Reshaping a Minibinder for a Corynebacterium DUF3846 Protein

The surface that this binder covers on its target, a DUF3846 domain-containing protein from Corynebacterium, has two main parts: a helix near the C-terminus, where nonpolar side chains lie between charged ones, and a neighboring loop. The binder is a helical miniprotein of 74 residues. All structures and binding effects described here are predicted by computer, not measured.

Target sequence: MTIGFLVNPDLTRRKITFELEHANQFLGGATEDRVAVAFQEDGSAYAALFNPDARAEGAEPNPVASLARNTADTGNSAFLQDPIRAISGSVIFVGAEGDDITDDIVEGVENSIRAVLNYREDNPEEYQLWRAAVINTEKQA

Starting binder sequence: SREERAVRALLRRIRPEAERVIEEHGLNPADVRKVERFVELAESVMRNTGDPEKAHRYFTAYILGFLDLWRARQ

Structure prediction before any mutation:
């Protein structure tokens, strides 16, 4: 049993207790993938579990997960610029190597949710462009 | 340098595509600036990754997404 933090594209979220082999019950689809994520540049490594087929299945882009992945990939806090590596659908945040979440991870996720909400309020057209670009990367694949 | 030549080659492909979008849709100045920012994004991706095909895919994704939103407003 693992304690994770489920975050949906609409930014609703909750802690869950689950077996890692059953993650797709929360993510949909038949498969899951894992990527490194970060909420800040401190070198802490966390992971996100996601459905790699969610975009093709028409799921909504997940801005919190996408930001966390971009931060881990680049070390750059540039917001929501990579539509190709963006994540769609629900995600489960866990500690590195599938460890239980900590209060630090939960705080990082909540701060990221707040940042996404502020970004969307201040930059609604930019967010819509990023979202539309994410949807259109499937058409190009 | 090799890198500068590759950036110029990418821009020679992308700038005419951006101009076509602008002209074909009669974009207003605010929308022209958005398309121009997609060119800038692609250049940035090219310099950061060294991958012209990835840079072009970013540009194309943003252009197609923009056109979807633009058509919805017409």
């Amino acid at each position: 049993m693992t304690i994770g933090f489920l975050v949906n594209p609409d930014l609703t979220r909750r802690k869950i207790t689950f077996e890692l082999e059953h993650a797709n019950q929360f993510l949909g689809g038949a498969t899951e993938d894992r990527v490194a994520v970060a909420f800040q540049e401190d070198g802490s490594a966390y992971a996100a579990l996601f459905n790699p087929d969610a975009r093709a299945e028409g799921a909504e882009p997940n801005p919190v997960a996408s930001l966390a992945r971009n931060t881990a990939d680049t070390g750059n806090s540039a917001f929501l610029q990579d539509p190709i590596r963006a994540i769609s659908g629900s995600v489960i945040f866990v500690g590195a190597e599938g460890d239980d979440i900590t209060d630090d991870i939960v705080e990082g996720v909540e701060n990221s949710i707040r940042a996404v909400l502020n970004y969307r309020e201040d930059n609604p057209e930019e967010y819509q462009l990023w979202r539309a670009a994410v949807i259109n990367t499937e058409k190009q694949a | 340098s090799r890198e500068e030549r590759a950036v110029r080659a990418l821009l020679r492909r992308i700038r005419p595509e951006a101009e076509r979008v602008i002209e074909e849709h009669g974009l207003n100045p605010a929308d022209v600036r958005k398309v121009e920012r997609f060119v800038e994004l692609a250049e940035s991706v090219m310099r950061n990754t060294g991958d012209p095909e990835k840079a072009h895919r970013y540009f194309t994704a943003y252009i197609l997404g923009f056109l979807d939103l633009w058509r919805a407003r017409q």

The binder's third helix supplies most of the starting interface, reaching from the target loop around Pro83 to the target helix around Leu129 and Asn136. Its second helix adds salt bridges to the target's Glu125 and Glu126. Each trial makes one mutation in the template, meaning the best binder so far, and is judged against it.

Introduce Tyr58Arg in the third helix and what you get is a steep decline in predicted binding. The tyrosine hydrogen-bonds to the target's Asp82 and rests against Asp82, Pro83 and Ile84. With arginine, no reliable bound arrangement emerges, which suggests that a long, positive side chain suits this spot poorly.

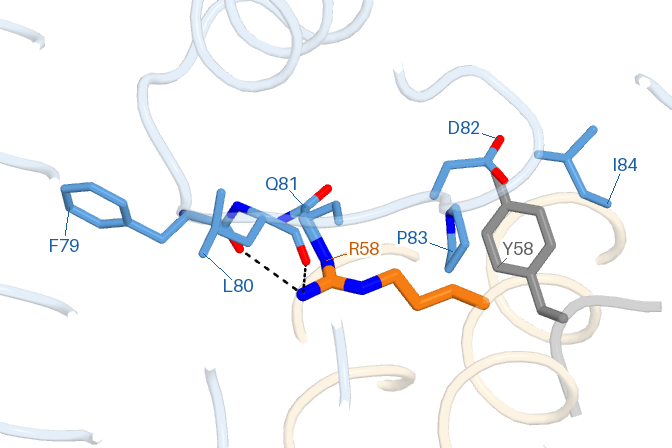
Tyr58Arg, with the old side chain in gray, the new one in orange and target residues, including Asp82, Pro83 and Ile84, in blue. Only one of the repeated predictions is pictured each time, with dashes for its possible hydrogen bonds; only those that persist from model to model count as bonds in the text.

The thing to know about Leu41Ala, in the second helix, is that it greatly strengthens the modelled interaction. Neither side chain keeps a steady hold on the target, and the binder's Tyr58 even loses its contacts with the target's Asp82 and Ile84, so the contacts do not explain the gain. Ala41 enters the template.

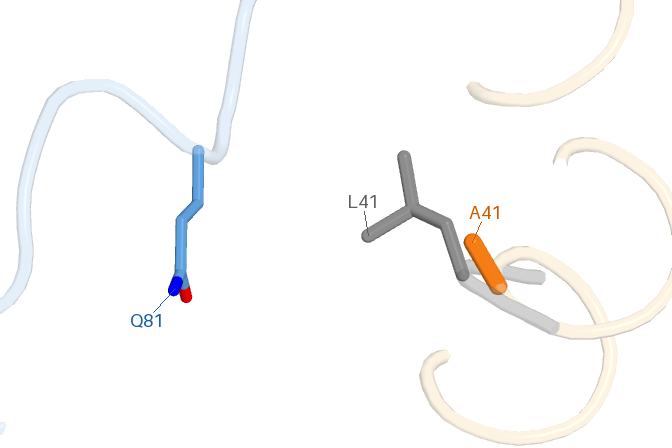
Leu41Ala beside the target's Gln81.

The binder with Asp68His, in the third helix, is expected to bind far less avidly than the template. Aspartate hydrogen-bonds to the target's Asn136 and forms a salt bridge with Lys139, whereas histidine only leans on Asn136. The binder's Ala61 also shifts from the target's Ala133 to Pro83, and its Tyr62 loses the target's Trp130. The negative charge seems to help anchor this end of the helix.

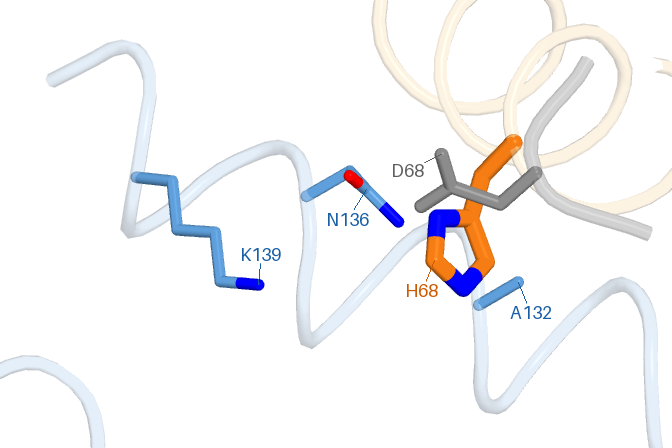
Asp68His with the target's Ala132, Asn136 and Lys139.

Carrying Tyr62Arg, the design is predicted to be a much weaker binder than the template. From the middle of the third helix, the tyrosine nestles among the target's Pro83, Leu129, Trp130 and Ala133, bridging loop and helix. The arginine variant cannot be placed with confidence, plausibly because these nonpolar surroundings offer a charge little compensation.

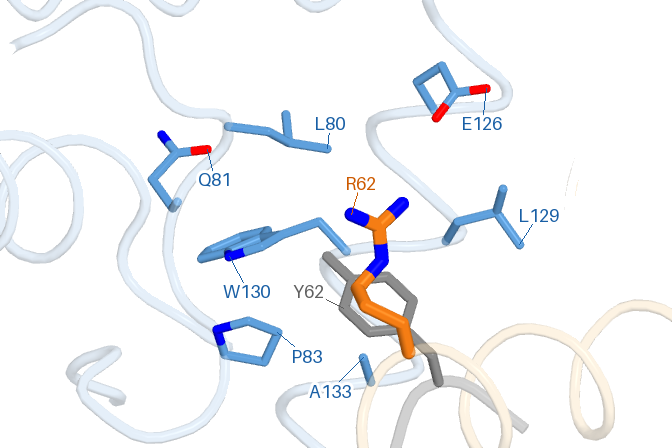
Tyr62Arg among the target's Pro83, Leu129, Trp130 and Ala133.

What Tyr62Trp does to computed binding is weaken it sharply. Tryptophan is aromatic like tyrosine, yet it too leaves the binder without a dependable position on the target. Aromatic character alone appears insufficient, and the larger double ring may not fit between the target's Pro83 and Leu129.

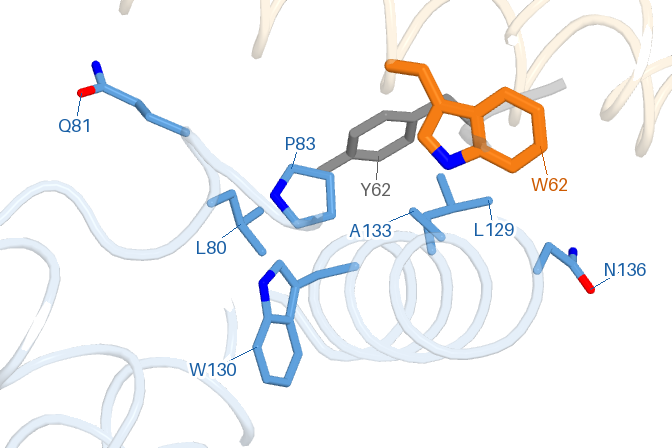
Tyr62Trp with the target's Pro83, Leu129, Trp130 and Ala133 around it.

Introduce Lys54Glu in the third helix and you get an improvement in predicted binding. Lysine pairs with the target's Asp82 and touches Ile84, but sits near the like-charged Arg85. Glutamate reverses the arrangement, pairing with Arg85 while lying close to Asp82. The binder's Tyr62 also gains a hydrogen bond to the backbone of the target's Gln81. Each charge meets both attraction and repulsion here, and Arg85 seems the more useful partner. Glu54 joins Ala41 in the template.

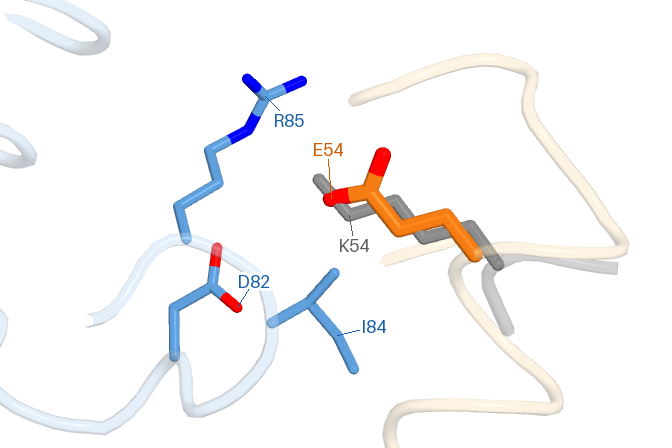
Lys54Glu with the target's Asp82, Ile84 and Arg85.

The thing to know about Tyr58Ala is that it strengthens the predicted interaction. In this template the tyrosine lies against the target's Asp82 and Pro83, and alanine keeps only Pro83. The second helix, however, gains contacts: binder Lys34 meets target Leu129, binder Arg37 forms a salt bridge with target Glu126, and binder Ser44 hydrogen-bonds to target Gln81. Removing the ring may let that helix settle closer. Ala58 is carried forward.

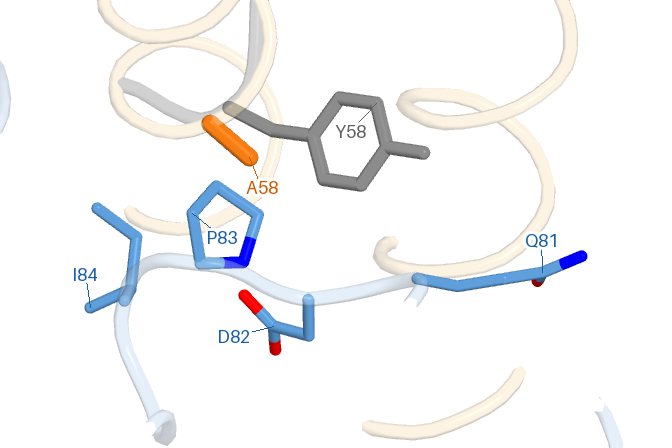
Tyr58Ala against the target loop from Gln81 to Ile84.

With Gly65Ser in the third helix, the binder is expected to bind much less avidly than the template. Glycine only grazes the target's Ala132, Ala133 and Asn136. Serine presses on both alanines, but the binder's Lys34 and Phe66 lose the target's Leu129, and its Ala61 loses the target's Thr137. A side chain here probably wedges binder and target apart.

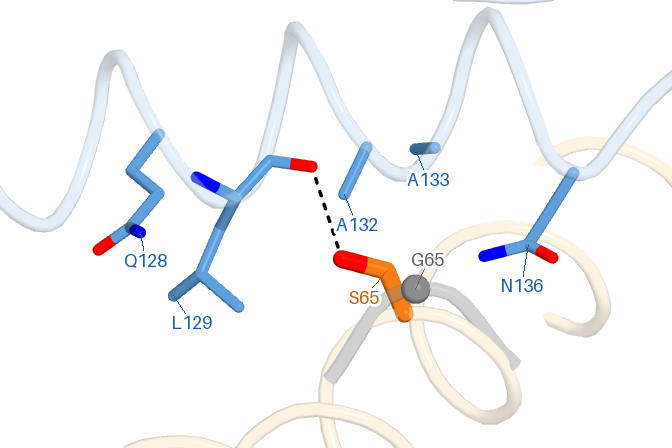
Gly65Ser facing the target's Ala132, Ala133 and Asn136.

Carrying Ala41Asn, the design is predicted to bind about as well as the template. Alanine scarcely reaches the target's Gln81. Asparagine hydrogen-bonds to that residue's backbone while the binder's Tyr62 loses its own bond there, so the exchange may simply cancel out. Ala41 stays.

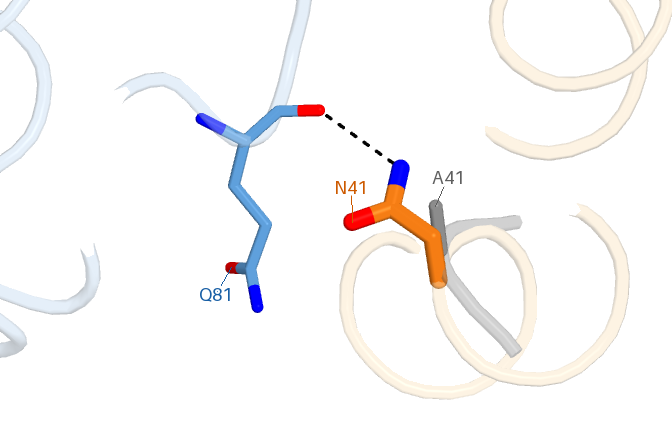
Ala41Asn next to the target's Gln81.

What Leu64Phe, in the third helix, does to modelled binding is leave it much as it is. Leucine touches the target's Asn136 and Gln140, and phenylalanine only Asn136. Binder Tyr62 loses a hydrogen bond to the backbone of target Leu80, and binder Leu69 slips off target Leu129, at no evident cost. The ring seems to offer nothing extra against these polar neighbors, and Leu64 remains.

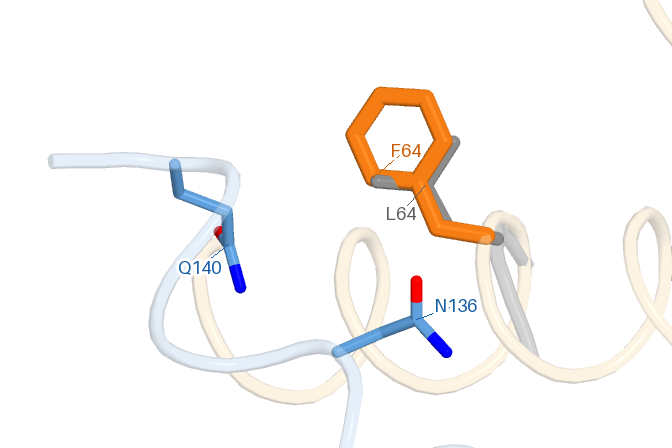
Leu64Phe with the target's Asn136 and Gln140.

Introduce Ser44Tyr in the second helix and what you get is no real shift in predicted binding. Serine hydrogen-bonds to the target's Gln81, while the longer tyrosine lies against Gln81 and bonds to the target's Asn76 instead. The two arrangements appear comparable, and the template keeps serine.

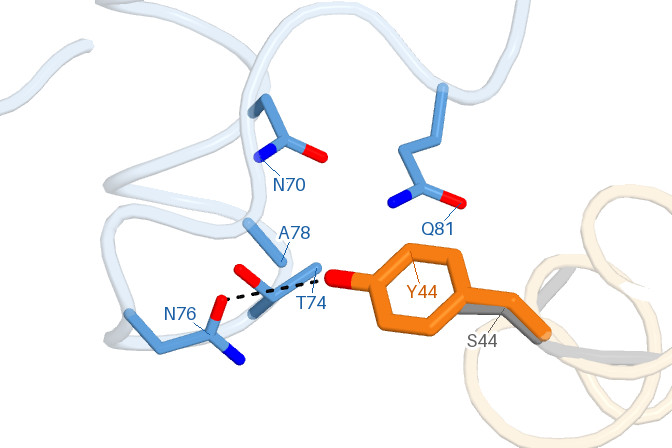
Ser44Tyr near the target's Thr74, Asn76 and Gln81.

The thing to know about Gly65Ala is that it weakens the computed interaction. Like serine, alanine sits against the target's Ala132 and Ala133, and the same contacts with the target's Leu129 and Thr137 disappear. The penalty is milder than for serine, but even a methyl group seems too much where the helices pass so closely. A new local contact can cost better ones elsewhere.

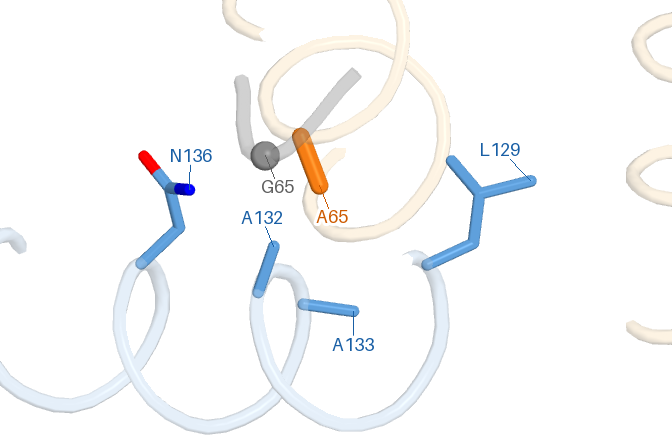
Gly65Ala opposite the target's Leu129, Ala132, Ala133 and Asn136.

The binder with Thr60Val, in the third helix, is expected to bind about as avidly as the template. These similarly shaped side chains both rest on the target's Gln140, suggesting that the threonine hydroxyl matters little. Binder Tyr62 loses its bond to target Leu80, and binder Leu69 its contact with target Leu129, without a clear penalty. Thr60 is retained.

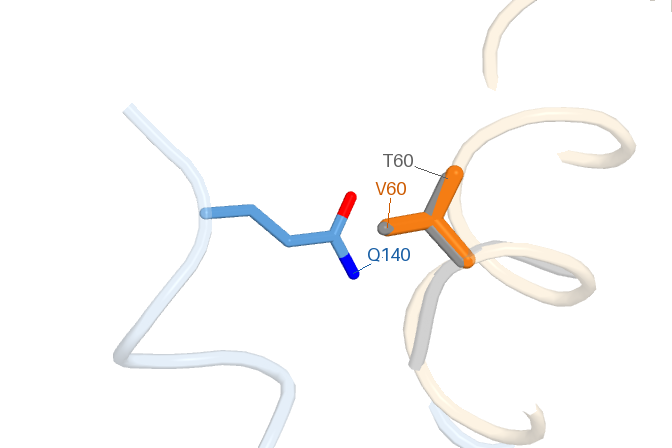
Thr60Val beside the target's Gln140.

Carrying Glu40Arg, the design is predicted to be much the same binder as the template. Neither residue makes a lasting target contact from this second-helix position, which is probably why a full charge reversal matters so little. The template is unchanged.

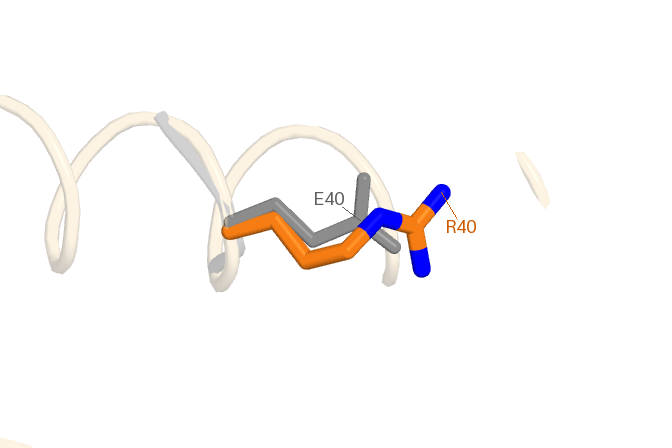
Glu40Arg, with no target residue near enough to be drawn.

What Tyr62Asp does to predicted binding is weaken it severely. In this template, tyrosine combines its nonpolar packing with hydrogen bonds to the backbone of the target's Leu80 and Gln81. With aspartate the binder sits differently, and the new residue pairs with the target's Arg34, Arg69 and Arg85. Those salt bridges belong to another binding arrangement and apparently cannot make up for the lost tyrosine.

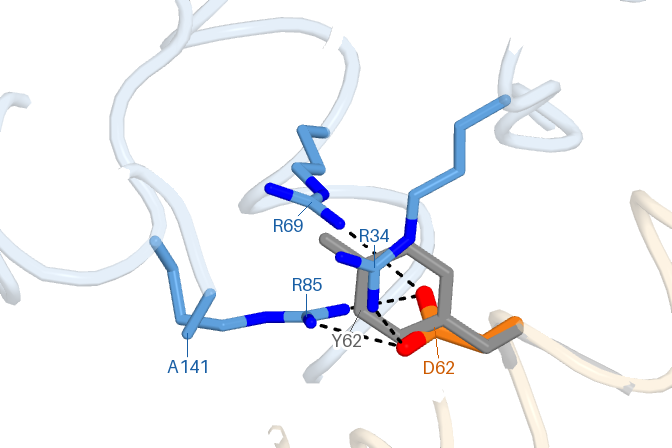
Tyr62Asp, with the old binder laid onto the new pose, near the target's Arg34, Arg69 and Arg85.

Introduce Arg37Met in the second helix and you get essentially no shift in modelled binding. Arginine both lies along the target's Glu126 and forms a salt bridge with it. Methionine keeps only the packing, and binder Leu69 loses touch with target Leu129. This charge pair seems dispensable, though with nothing gained Arg37 stays.

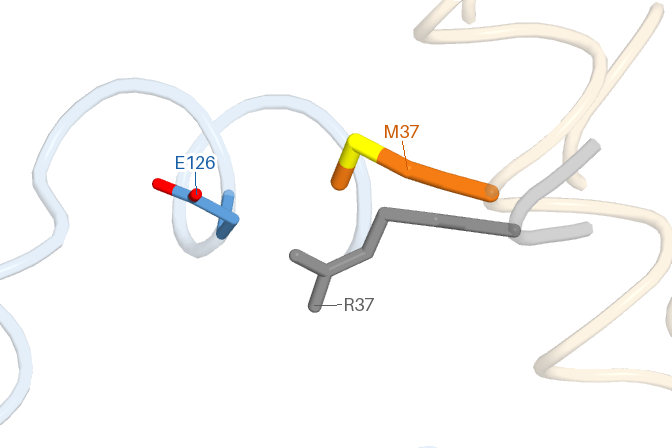
Arg37Met alongside the target's Glu126.

The thing to know about Ala58Phe is that it weakens the predicted interaction. Phenylalanine touches the target's Asp82 as well as Pro83, but the binder's Lys34, Arg37 and Ser44 lose the very contacts they gained when alanine replaced tyrosine. This supports the idea that a ring here holds the second helix away, with or without a hydroxyl.

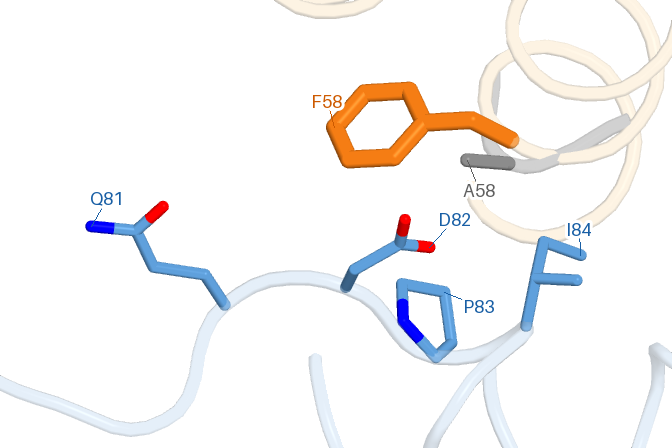
Ala58Phe at the target loop from Gln81 to Ile84.

The binder with Leu69Ile, late in the third helix, is expected to bind about as avidly as the template. Both isomers lie against the target's Gln128, Leu129 and Ala132, so this patch seems indifferent to where the side chain branches. Leu69 is kept.

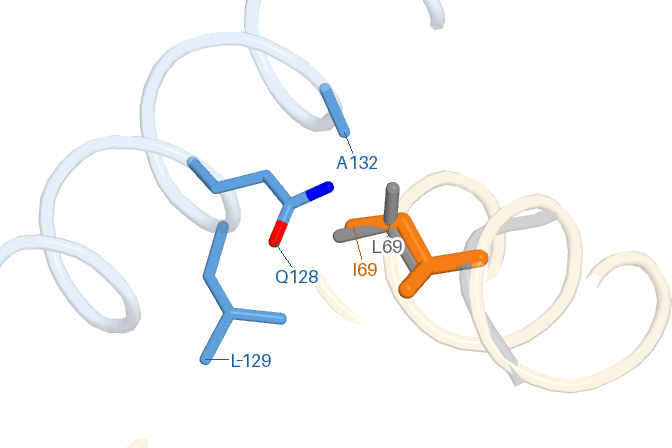
Leu69Ile with the target's Gln128, Leu129 and Ala132.

The best design of the series carries Leu41Ala, Lys54Glu and Tyr58Ala. It is predicted to bind far better than the starting binder, and its interface is modelled with confidence.

Final binder sequence: SREERAVRALLRRIRPEAERVIEEHGLNPADVRKVERFVEAAESVMRNTGDPEEAHRAFTAYILGFLDLWRARQ

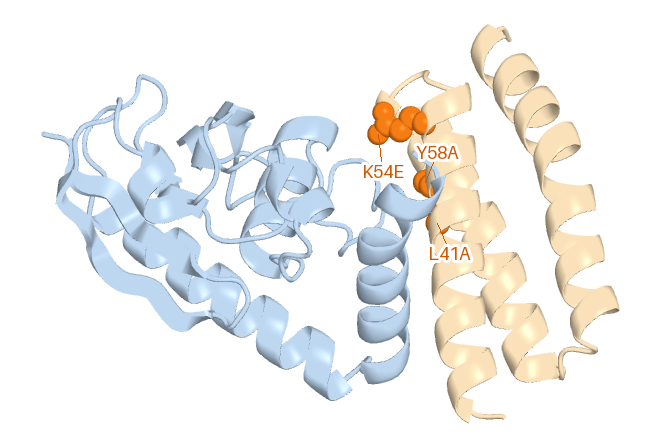
The final complex, with the target in pale blue, the binder in pale orange and the side chains that differ from the start as orange spheres.

Against this target, the predictions favor a third helix that lies close to the target helix and is anchored by the binder's Tyr62 and Asp68. The tyrosine fills the nonpolar site between loop and helix and bonds to the loop backbone, while the aspartate engages the target's Asn136 and Lys139. Around these anchors, the binder does best with glycine at 65, alanine at 58 and glutamate at 54, within reach of the target's Arg85. At binder position 41, alanine is strongly preferred to leucine and asparagine does about as well as alanine, for reasons the contacts leave open.

The binder's Phe38, Phe66 and Ala61 add nonpolar packing, though no trial tests them, and its positions 37, 40, 44, 60, 64 and 69 each tolerate the one alternative tried. What the predictions advise against in the binder is replacing Tyr62 with a charged residue or a larger ring, trading Asp68 for histidine, putting an aromatic residue or arginine at 58, and adding even a small side chain at 65.